# Shaping an antibody against the anti-sigma F factor antagonist

The target is the anti-sigma F factor antagonist, a small protein that helps regulate bacterial sporulation.

Target sequence: MKIEFQKKSSALIVKIQGEIDHHCAAIIREKIEKEYQKSDTKNLVFDFEFVTFMDSSGIGMVIGRYKNVLAYGGKTAVVNANEKVSKIFQMAGMQKIIPQYQSVAEALQQMGGVKNAV

The site is a largely helical surface taking in Arg29, much of the stretch from Ser56 to Lys75, and another from Ile88 to Pro99. The binder is an antibody Fv, with heavy and light chains each numbered sequentially.

Starting design: VH: QVQLVQSGAEVKKPGSSVKVSCKASGGSLRDLIISWVRQAPGQGLEWMGWINIYAGLTNYAQKFQGRVIITADESSNTAYMELNSLKSEDTAVYYCAKEVLIFEDDDDGHYFSALGIWGQGTMVTVSS VL: DIVLTQTPLSLPVSLGDQASISCRSSQSLLQGFFGTFLHWYLQKPGQSPKLLIYKVSNRASGVPDRFSGSGSGTDFTLKISRVEAEDLGVYFCSQSLFSPPETFGAGTKLELK

Backbone model:
Amino acid sequence: MKIEFQKKSSALIVKIQGEIDHHCAAIIREKIEKEYQKSDTKNLVFDFEFVTFMDSSGIGMVIGRYKNVLAYGGKTAVVNANEKVSKIFQMAGMQKIIPQYQSVAEALQQMGGVKNAV
Amino acid sequence: QVQLVQSGAEVKKPGSSVKVSCKASGGSLRDLIISWVRQAPGQGLEWMGWINIYAGLTNYAQKFQGRVIITADESSNTAYMELNSLKSEDTAVYYCAKEVLIFEDDDDGHYFSALGIWGQGTMVTVSS
Amino acid sequence: DIVLTQTPLSLPVSLGDQASISCRSSQSLLQGFFGTFLHWYLQKPGQSPKLLIYKVSNRASGVPDRFSGSGSGTDFTLKISRVEAEDLGVYFCSQSLFSPPETFGAGTKLELK
């Protein structure tokens, strides 16, 4: 499991490679919390391009970061998830609070302004 | 405590459209997820779609795709559901309801979604 | 779509009776350690539905303790230990795990004999 950070357009982009399971989820959470506090960003984007597997602990980690980001007035999005990971993420209606996009660029574009959902 | 107040009853002809309003009080609409549910006379409940203004998201049930438009106006703190090309089978009470978003504090990142606060309902009658 | 099957569709009772209503899901409603996304609503005559029980067994605010929910996976039960006049109406189960769409059972009408 590898994790990388990039700051872009007032968002922290978190790129994760490998499997997100019970053990890795706690490590990922700690690293994101430290980097988010350091950055002068409000928004968070998970780039799951190279995420091969995610269990309920990984989902909990993502929702926990959403809750923290929301407390600072920020938005959270997921990009580049494969079909298997995307389905897991849609369970329990999580697409209602954390949108999925096809790219980082698309996510940043959608986060850059207020849009009515029509 | 959030309250949802809906617009009054409407009588419509087949082929026309209806737009039902749902005004929130005691909280900002941007912090809510609003679902729309209908109930035909003597029938059960049927989910139509939802809106999350803060995230900029909507979703519609497949049955209503192409006929329903769910919108909101943050300045008036009001959500809307518009149903087009009305038929007699669209005669129903239309409800807006607030999703309950609960993050369980005994486990990190738990998410709970159910319809906790309901508007009073809007009767829409479609007849010739 | 997830089908929720309620039985019975009509439940005649006398006041003070114990009542039991079943809901069966076409698929498991359990999502790991997040719990089970099965809820119960009560619609009293002339009123909008109100949330009664969430996540199988948790009573919503203001719901008396004579209401209890139980079950797991695909099979769920709502019990009323002593039926009171204010409990009469139509009971719906619903699931929020799989969306779109969230789905409801057909309802169980609790009515006086």

All structures and binding outcomes here are computed, and none is measured. Each step applies substitutions to the best design so far and is judged against it.

## 1. Light 32 and 99

Tryptophan in place of light Gly32, with threonine in place of light Ser99, is expected to help binding. The starting design has no reliable placement on the target, but this one settles into position. Trp32, in CDR-L1, lies against the target's Ile88 and Met91, while Thr99 only grazes Gln90. A broad ring suits those hydrophobic side chains, though the pair shares the credit. Both substitutions carry forward.

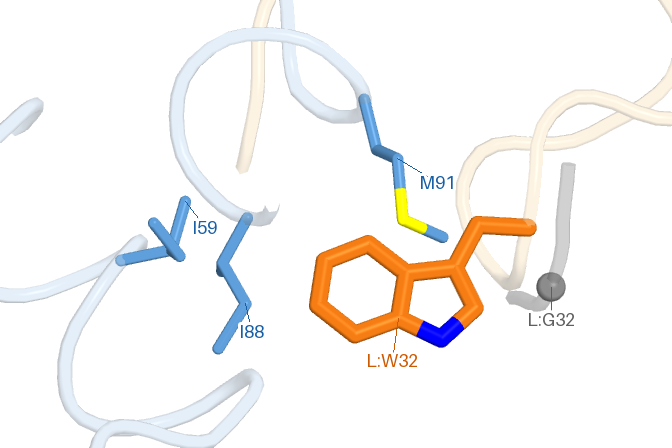
Tryptophan in place of light Gly32 near target Ile59, Ile88 and Met91, with the old binder overlaid on the new pose (old side chain gray, new orange, target blue). Here and below, any dashes link polar atoms that lie close in one sampled model; the text follows the consensus of the predictions, so the two can differ.

## 2. Heavy 57 and 111

Methionine in place of heavy Leu57 and asparagine in place of heavy Tyr111 are expected to hurt badly. Leu57 rests on the target's Pro99, while Tyr111 covers Ile63 and Ile97 and hydrogen-bonds to the Gly93 backbone. The variant can no longer be placed reliably, perhaps because small, polar asparagine cannot cover those isoleucines. It is discarded.

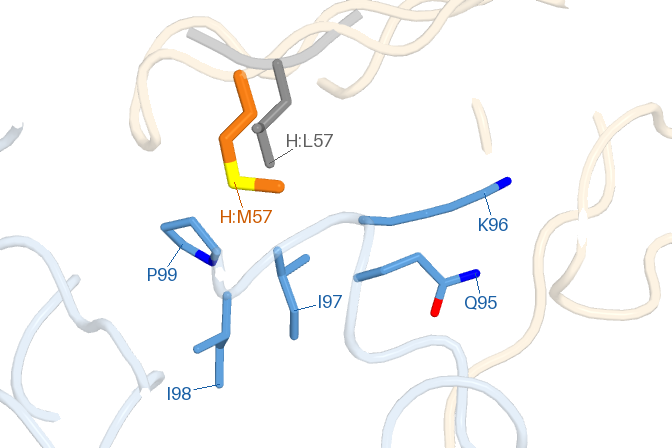
Methionine in place of heavy Leu57, beside target residues Gln95 to Pro99.

## 3. Heavy 33 and 99

With valine in place of heavy Ile33 and threonine in place of heavy Glu99, the expectation is that binding is severely hurt. Both original residues meet the target's Lys96, Ile33 by packing and Glu99 through a salt bridge. Threonine is short and neutral, so it cannot pair with that charge, which may explain why the pose becomes uncertain. Neither substitution stays.

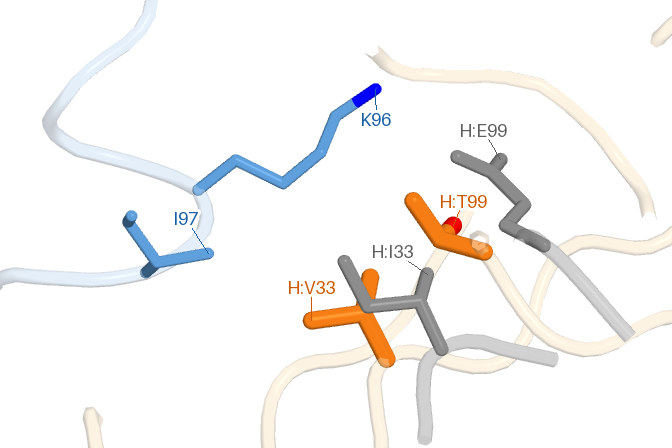
Valine in place of heavy Ile33 and threonine in place of heavy Glu99, near target Lys96 and Ile97.

## 4. Heavy 109 and 111

Proline in place of heavy Gly109, together with phenylalanine in place of heavy Tyr111, is expected to help greatly. Both sit in CDR-H3. Where glycine only brushes the target's Gly60 and Ile63, proline fits against both and reaches Gly64 and Lys67. Helical glycines leave room for a ring, and proline may also stiffen the loop.

Phe111 gives up the hydrogen bond to Gly93 but lies against that residue, Ile63 and Ile97, so the hydroxyl appears dispensable. Elsewhere, light Phe98 gains contact with Lys96 as heavy Ile33 loses it. This becomes the best design so far.

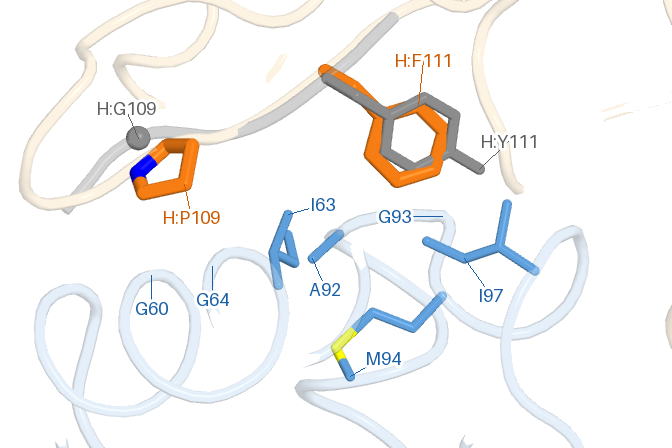
Proline in place of heavy Gly109 and phenylalanine in place of heavy Tyr111, with target Gly60, Ile63, Gly64, Gly93 and Ile97.

## 5. Heavy 110 and light 97

Leucine in place of heavy His110 and valine in place of light Leu97 are expected to hurt. His110 has a faint contact with the target's Ile63, which leucine lacks, and neither residue at light 97 holds the target steadily. These contacts explain little. The pair is dropped.

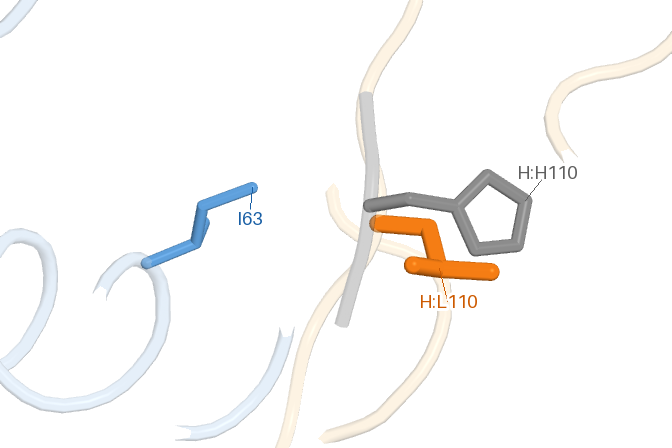
Leucine in place of heavy His110, near target Ile63.

## 6. Heavy 28 and light 98

Threonine in place of heavy Ser28 comes with proline in place of light Phe98, and the combination is expected to hurt. Heavy 28 has no lasting contact either way. Phe98, in CDR-L3, spans the target's Ala92, Gly93 and Lys96. The smaller proline meets Met91 and Gly93 and keeps the backbone hydrogen bond to Gln95, but misses Lys96. Heavy Pro109 also slips off Gly60 and Ile63. New contacts elsewhere apparently do not compensate, and the variant is set aside.

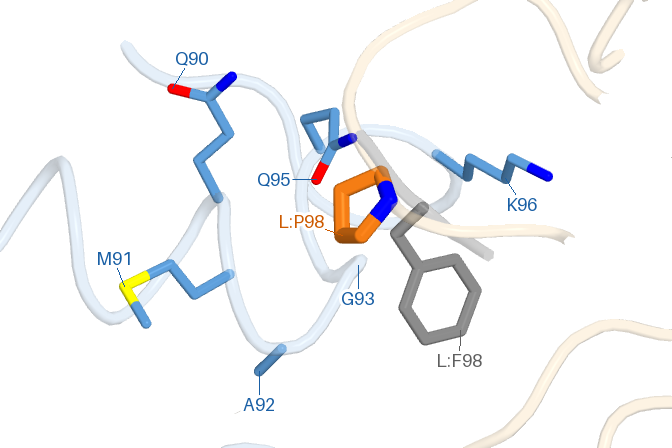
Proline in place of light Phe98, with target Met91, Ala92, Gly93, Gln95 and Lys96.

## 7. Heavy 107 and light 98

Proline in place of both heavy Asp107 and light Phe98 is expected to hurt. At heavy 107, a backbone hydrogen bond to the target's Arg29 gives way to packing against it and a backbone hydrogen bond to Arg65. Light Pro98 retains Ala92 and Gly93 but loses Lys96 and the bond to Gln95, plausibly the costlier change. Neither is kept.

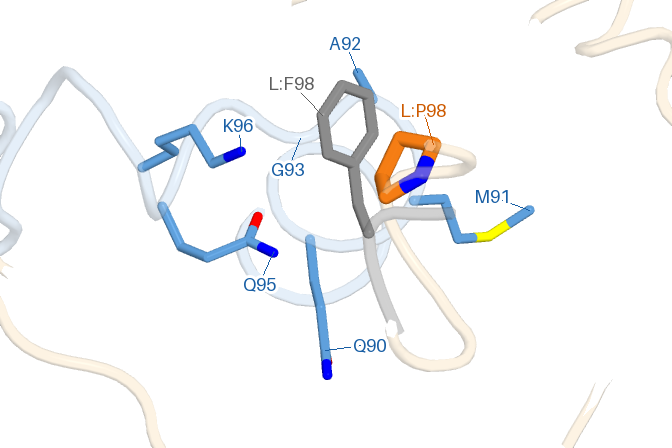
Proline in place of light Phe98, facing target Ala92, Gly93, Gln95 and Lys96.

## 8. Heavy 30 and 52

Tyrosine in place of heavy Arg30, plus aspartate in place of heavy Asn52, is expected to hurt a great deal. The originals hydrogen-bond to the target's backbone, Arg30 at Leu70 and Asn52 at Lys96. The variant has no dependable pose. Aspartate lacks asparagine's donor group, a possible cause, though losing the arginine may matter too. Both are rejected.

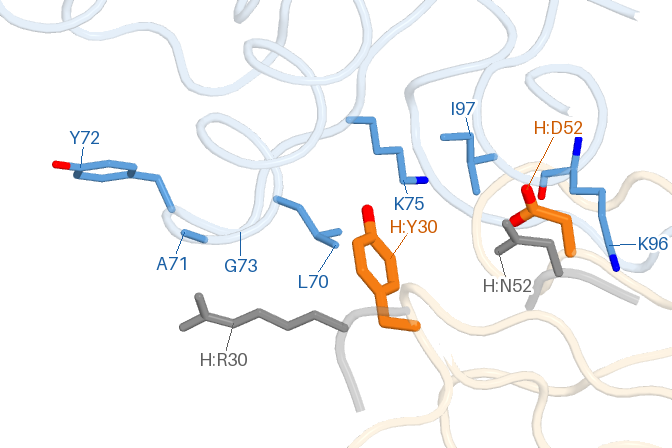
Tyrosine in place of heavy Arg30 and aspartate in place of heavy Asn52, overlaid on the earlier pose near target Leu70, Lys75 and Lys96.

## 9. Heavy 57 and 108

Valine in place of heavy Leu57 and glutamate in place of heavy Asp108 should, by prediction, hurt substantially. Leu57, in CDR-H2, now spans the target's Lys96, Ile97 and Pro99, whereas shorter valine reaches only Pro99. Glu108 gains a hydrogen bond to Ser57, which Asp108 merely skims, but neighboring Asp107 loses its bond to Arg29. Since the methionine variant also fares poorly, leucine's shape may matter as well as its length. The pair is discarded.

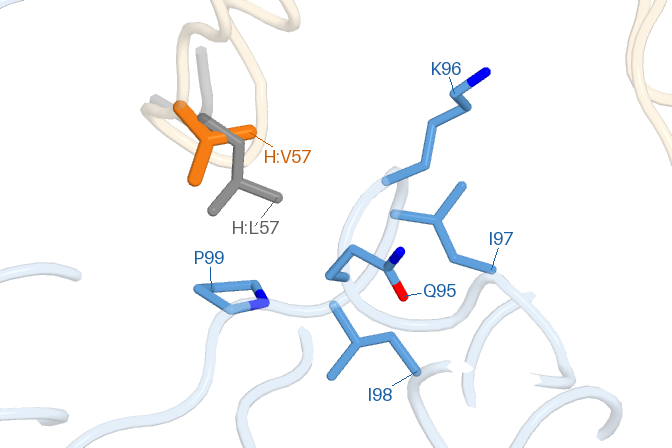
Valine in place of heavy Leu57, near target Lys96, Ile97 and Pro99.

## 10. Heavy 53 and 111

Leucine in place of both heavy Ile53 and heavy Phe111 is expected to hurt. Heavy 53 stays clear of the target. Leu111 keeps Gly93 and Ile97 and adds a backbone hydrogen bond with Ala92, but loses Ile63. With the asparagine result, this suggests that bridging the target's two isoleucines takes an aromatic ring. The best design so far stands.

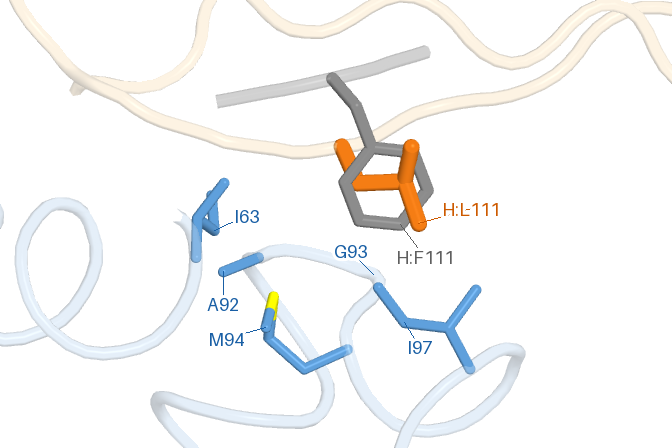
Leucine in place of heavy Phe111, among target Ile63, Ala92, Gly93 and Ile97.

## 11. Heavy 53 and light 32

Alanine in place of heavy Ile53, with glycine in place of light Trp32, is expected to hurt sharply. Without its ring, light 32 leaves the target's Ile88 and scarcely reaches Met91. That agrees with step 1, although trimming heavy 53, which has no steady target contact, could also unsettle its loop. Neither substitution is retained.

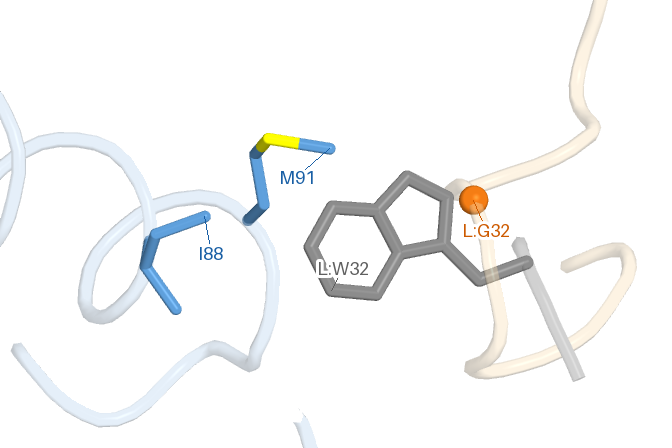
Glycine in place of light Trp32, opposite target Ile88 and Met91.

## 12. Heavy 54 and light 33

Alanine in place of heavy Tyr54 and proline in place of light Phe33 are together expected to hurt. Heavy 54 touches the target only lightly around Lys75, before and after. Phe33 leans on Ser56, which proline hardly meets. Heavy Leu57 also loses Lys96, but other contacts form, so the cause is unclear. The variant is dropped.

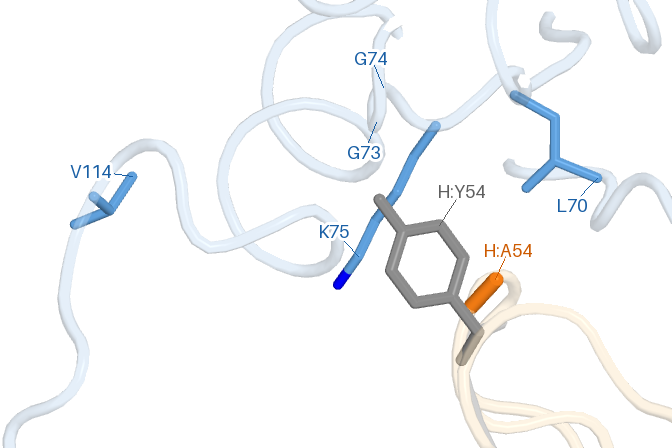
Alanine in place of heavy Tyr54, near target Leu70, Gly74, Lys75 and Val114.

## 13. Heavy 107 and light 33

Proline in place of heavy Asp107, with aspartate in place of light Phe33, is expected to help. As in step 7, Pro107 trades a backbone hydrogen bond to the target's Arg29 for packing there and a backbone bond to Arg65, but here light Phe98 remains. Heavy Asp108 comes against Arg29, and heavy Tyr54 hydrogen-bonds to the Gly74 backbone.

Light Asp33 makes no steady contact, suggesting that the ring on Ser56 is expendable. The gain comes despite heavy Arg30 approaching the like-charged Lys75. Both substitutions carry forward.

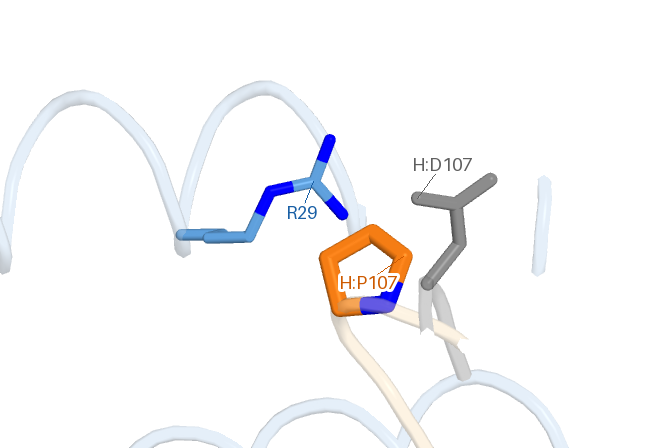
Proline in place of heavy Asp107, beside target Arg29.

## 14. Heavy 31 and light 98

Asparagine in place of heavy Asp31, paired with proline in place of light Phe98, is expected to hurt. Heavy 31 has no persistent contact in either form. Pro98 keeps the target's Met91, Ala92 and Gly93 but again misses Lys96, as heavy Leu57 now does too. Every variant with this proline falls behind, which points to the value of phenylalanine's reach. The pair is not kept.

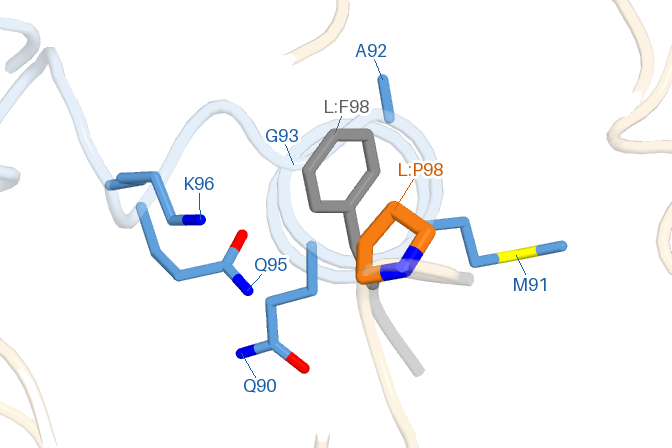
Proline in place of light Phe98, alongside target Met91, Ala92, Gly93 and Lys96.

## What the target wants

The best design overall comes from step 13, with a confidently modelled interface and far better predicted binding than the start. It carries heavy Pro107, Pro109 and Phe111, and light Trp32, Asp33 and Thr99.

Final design: VH: QVQLVQSGAEVKKPGSSVKVSCKASGGSLRDLIISWVRQAPGQGLEWMGWINIYAGLTNYAQKFQGRVIITADESSNTAYMELNSLKSEDTAVYYCAKEVLIFEDDPDPHFFSALGIWGQGTMVTVSS VL: DIVLTQTPLSLPVSLGDQASISCRSSQSLLQWDFGTFLHWYLQKPGQSPKLLIYKVSNRASGVPDRFSGSGSGTDFTLKISRVEAEDLGVYFCSQSLFTPPETFGAGTKLELK

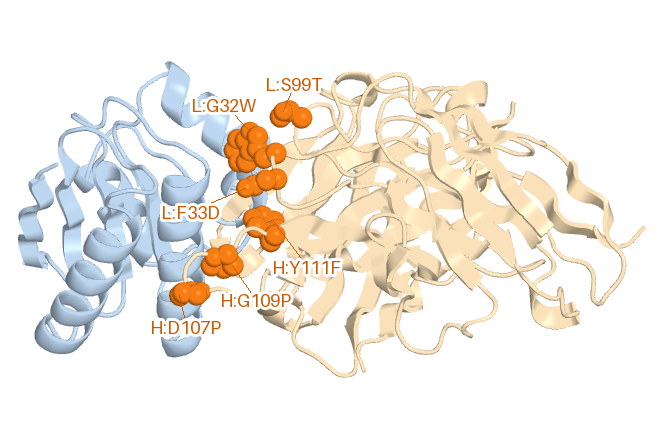
The final complex, target pale blue and binder pale orange, with side chains that differ from the start as orange spheres.

Because substitutions come in pairs, preferences at single positions are inferences. The predictions favor surrounding the target's Lys96, with salt bridges from heavy Glu99 and light Glu102, a hydrogen bond to its backbone from heavy Asn52, and nonpolar contact from heavy Trp50, heavy Leu57 and light Phe98.

They also favor aromatic rings on the hydrophobic patches: light Trp32 over Ile88 and Met91, and heavy Phe111 between Ile63 and Ile97. Along CDR-H3, compact prolines suit heavy 107 and 109, and the acidic Asp108 between them pairs with the target's Arg29 and Arg65.

On these predictions, the things to avoid are shrinking the rings at light 32, light 98 and heavy 111, replacing heavy Leu57, and removing the charge or hydrogen bond that heavy Glu99 and Asn52 offer to Lys96.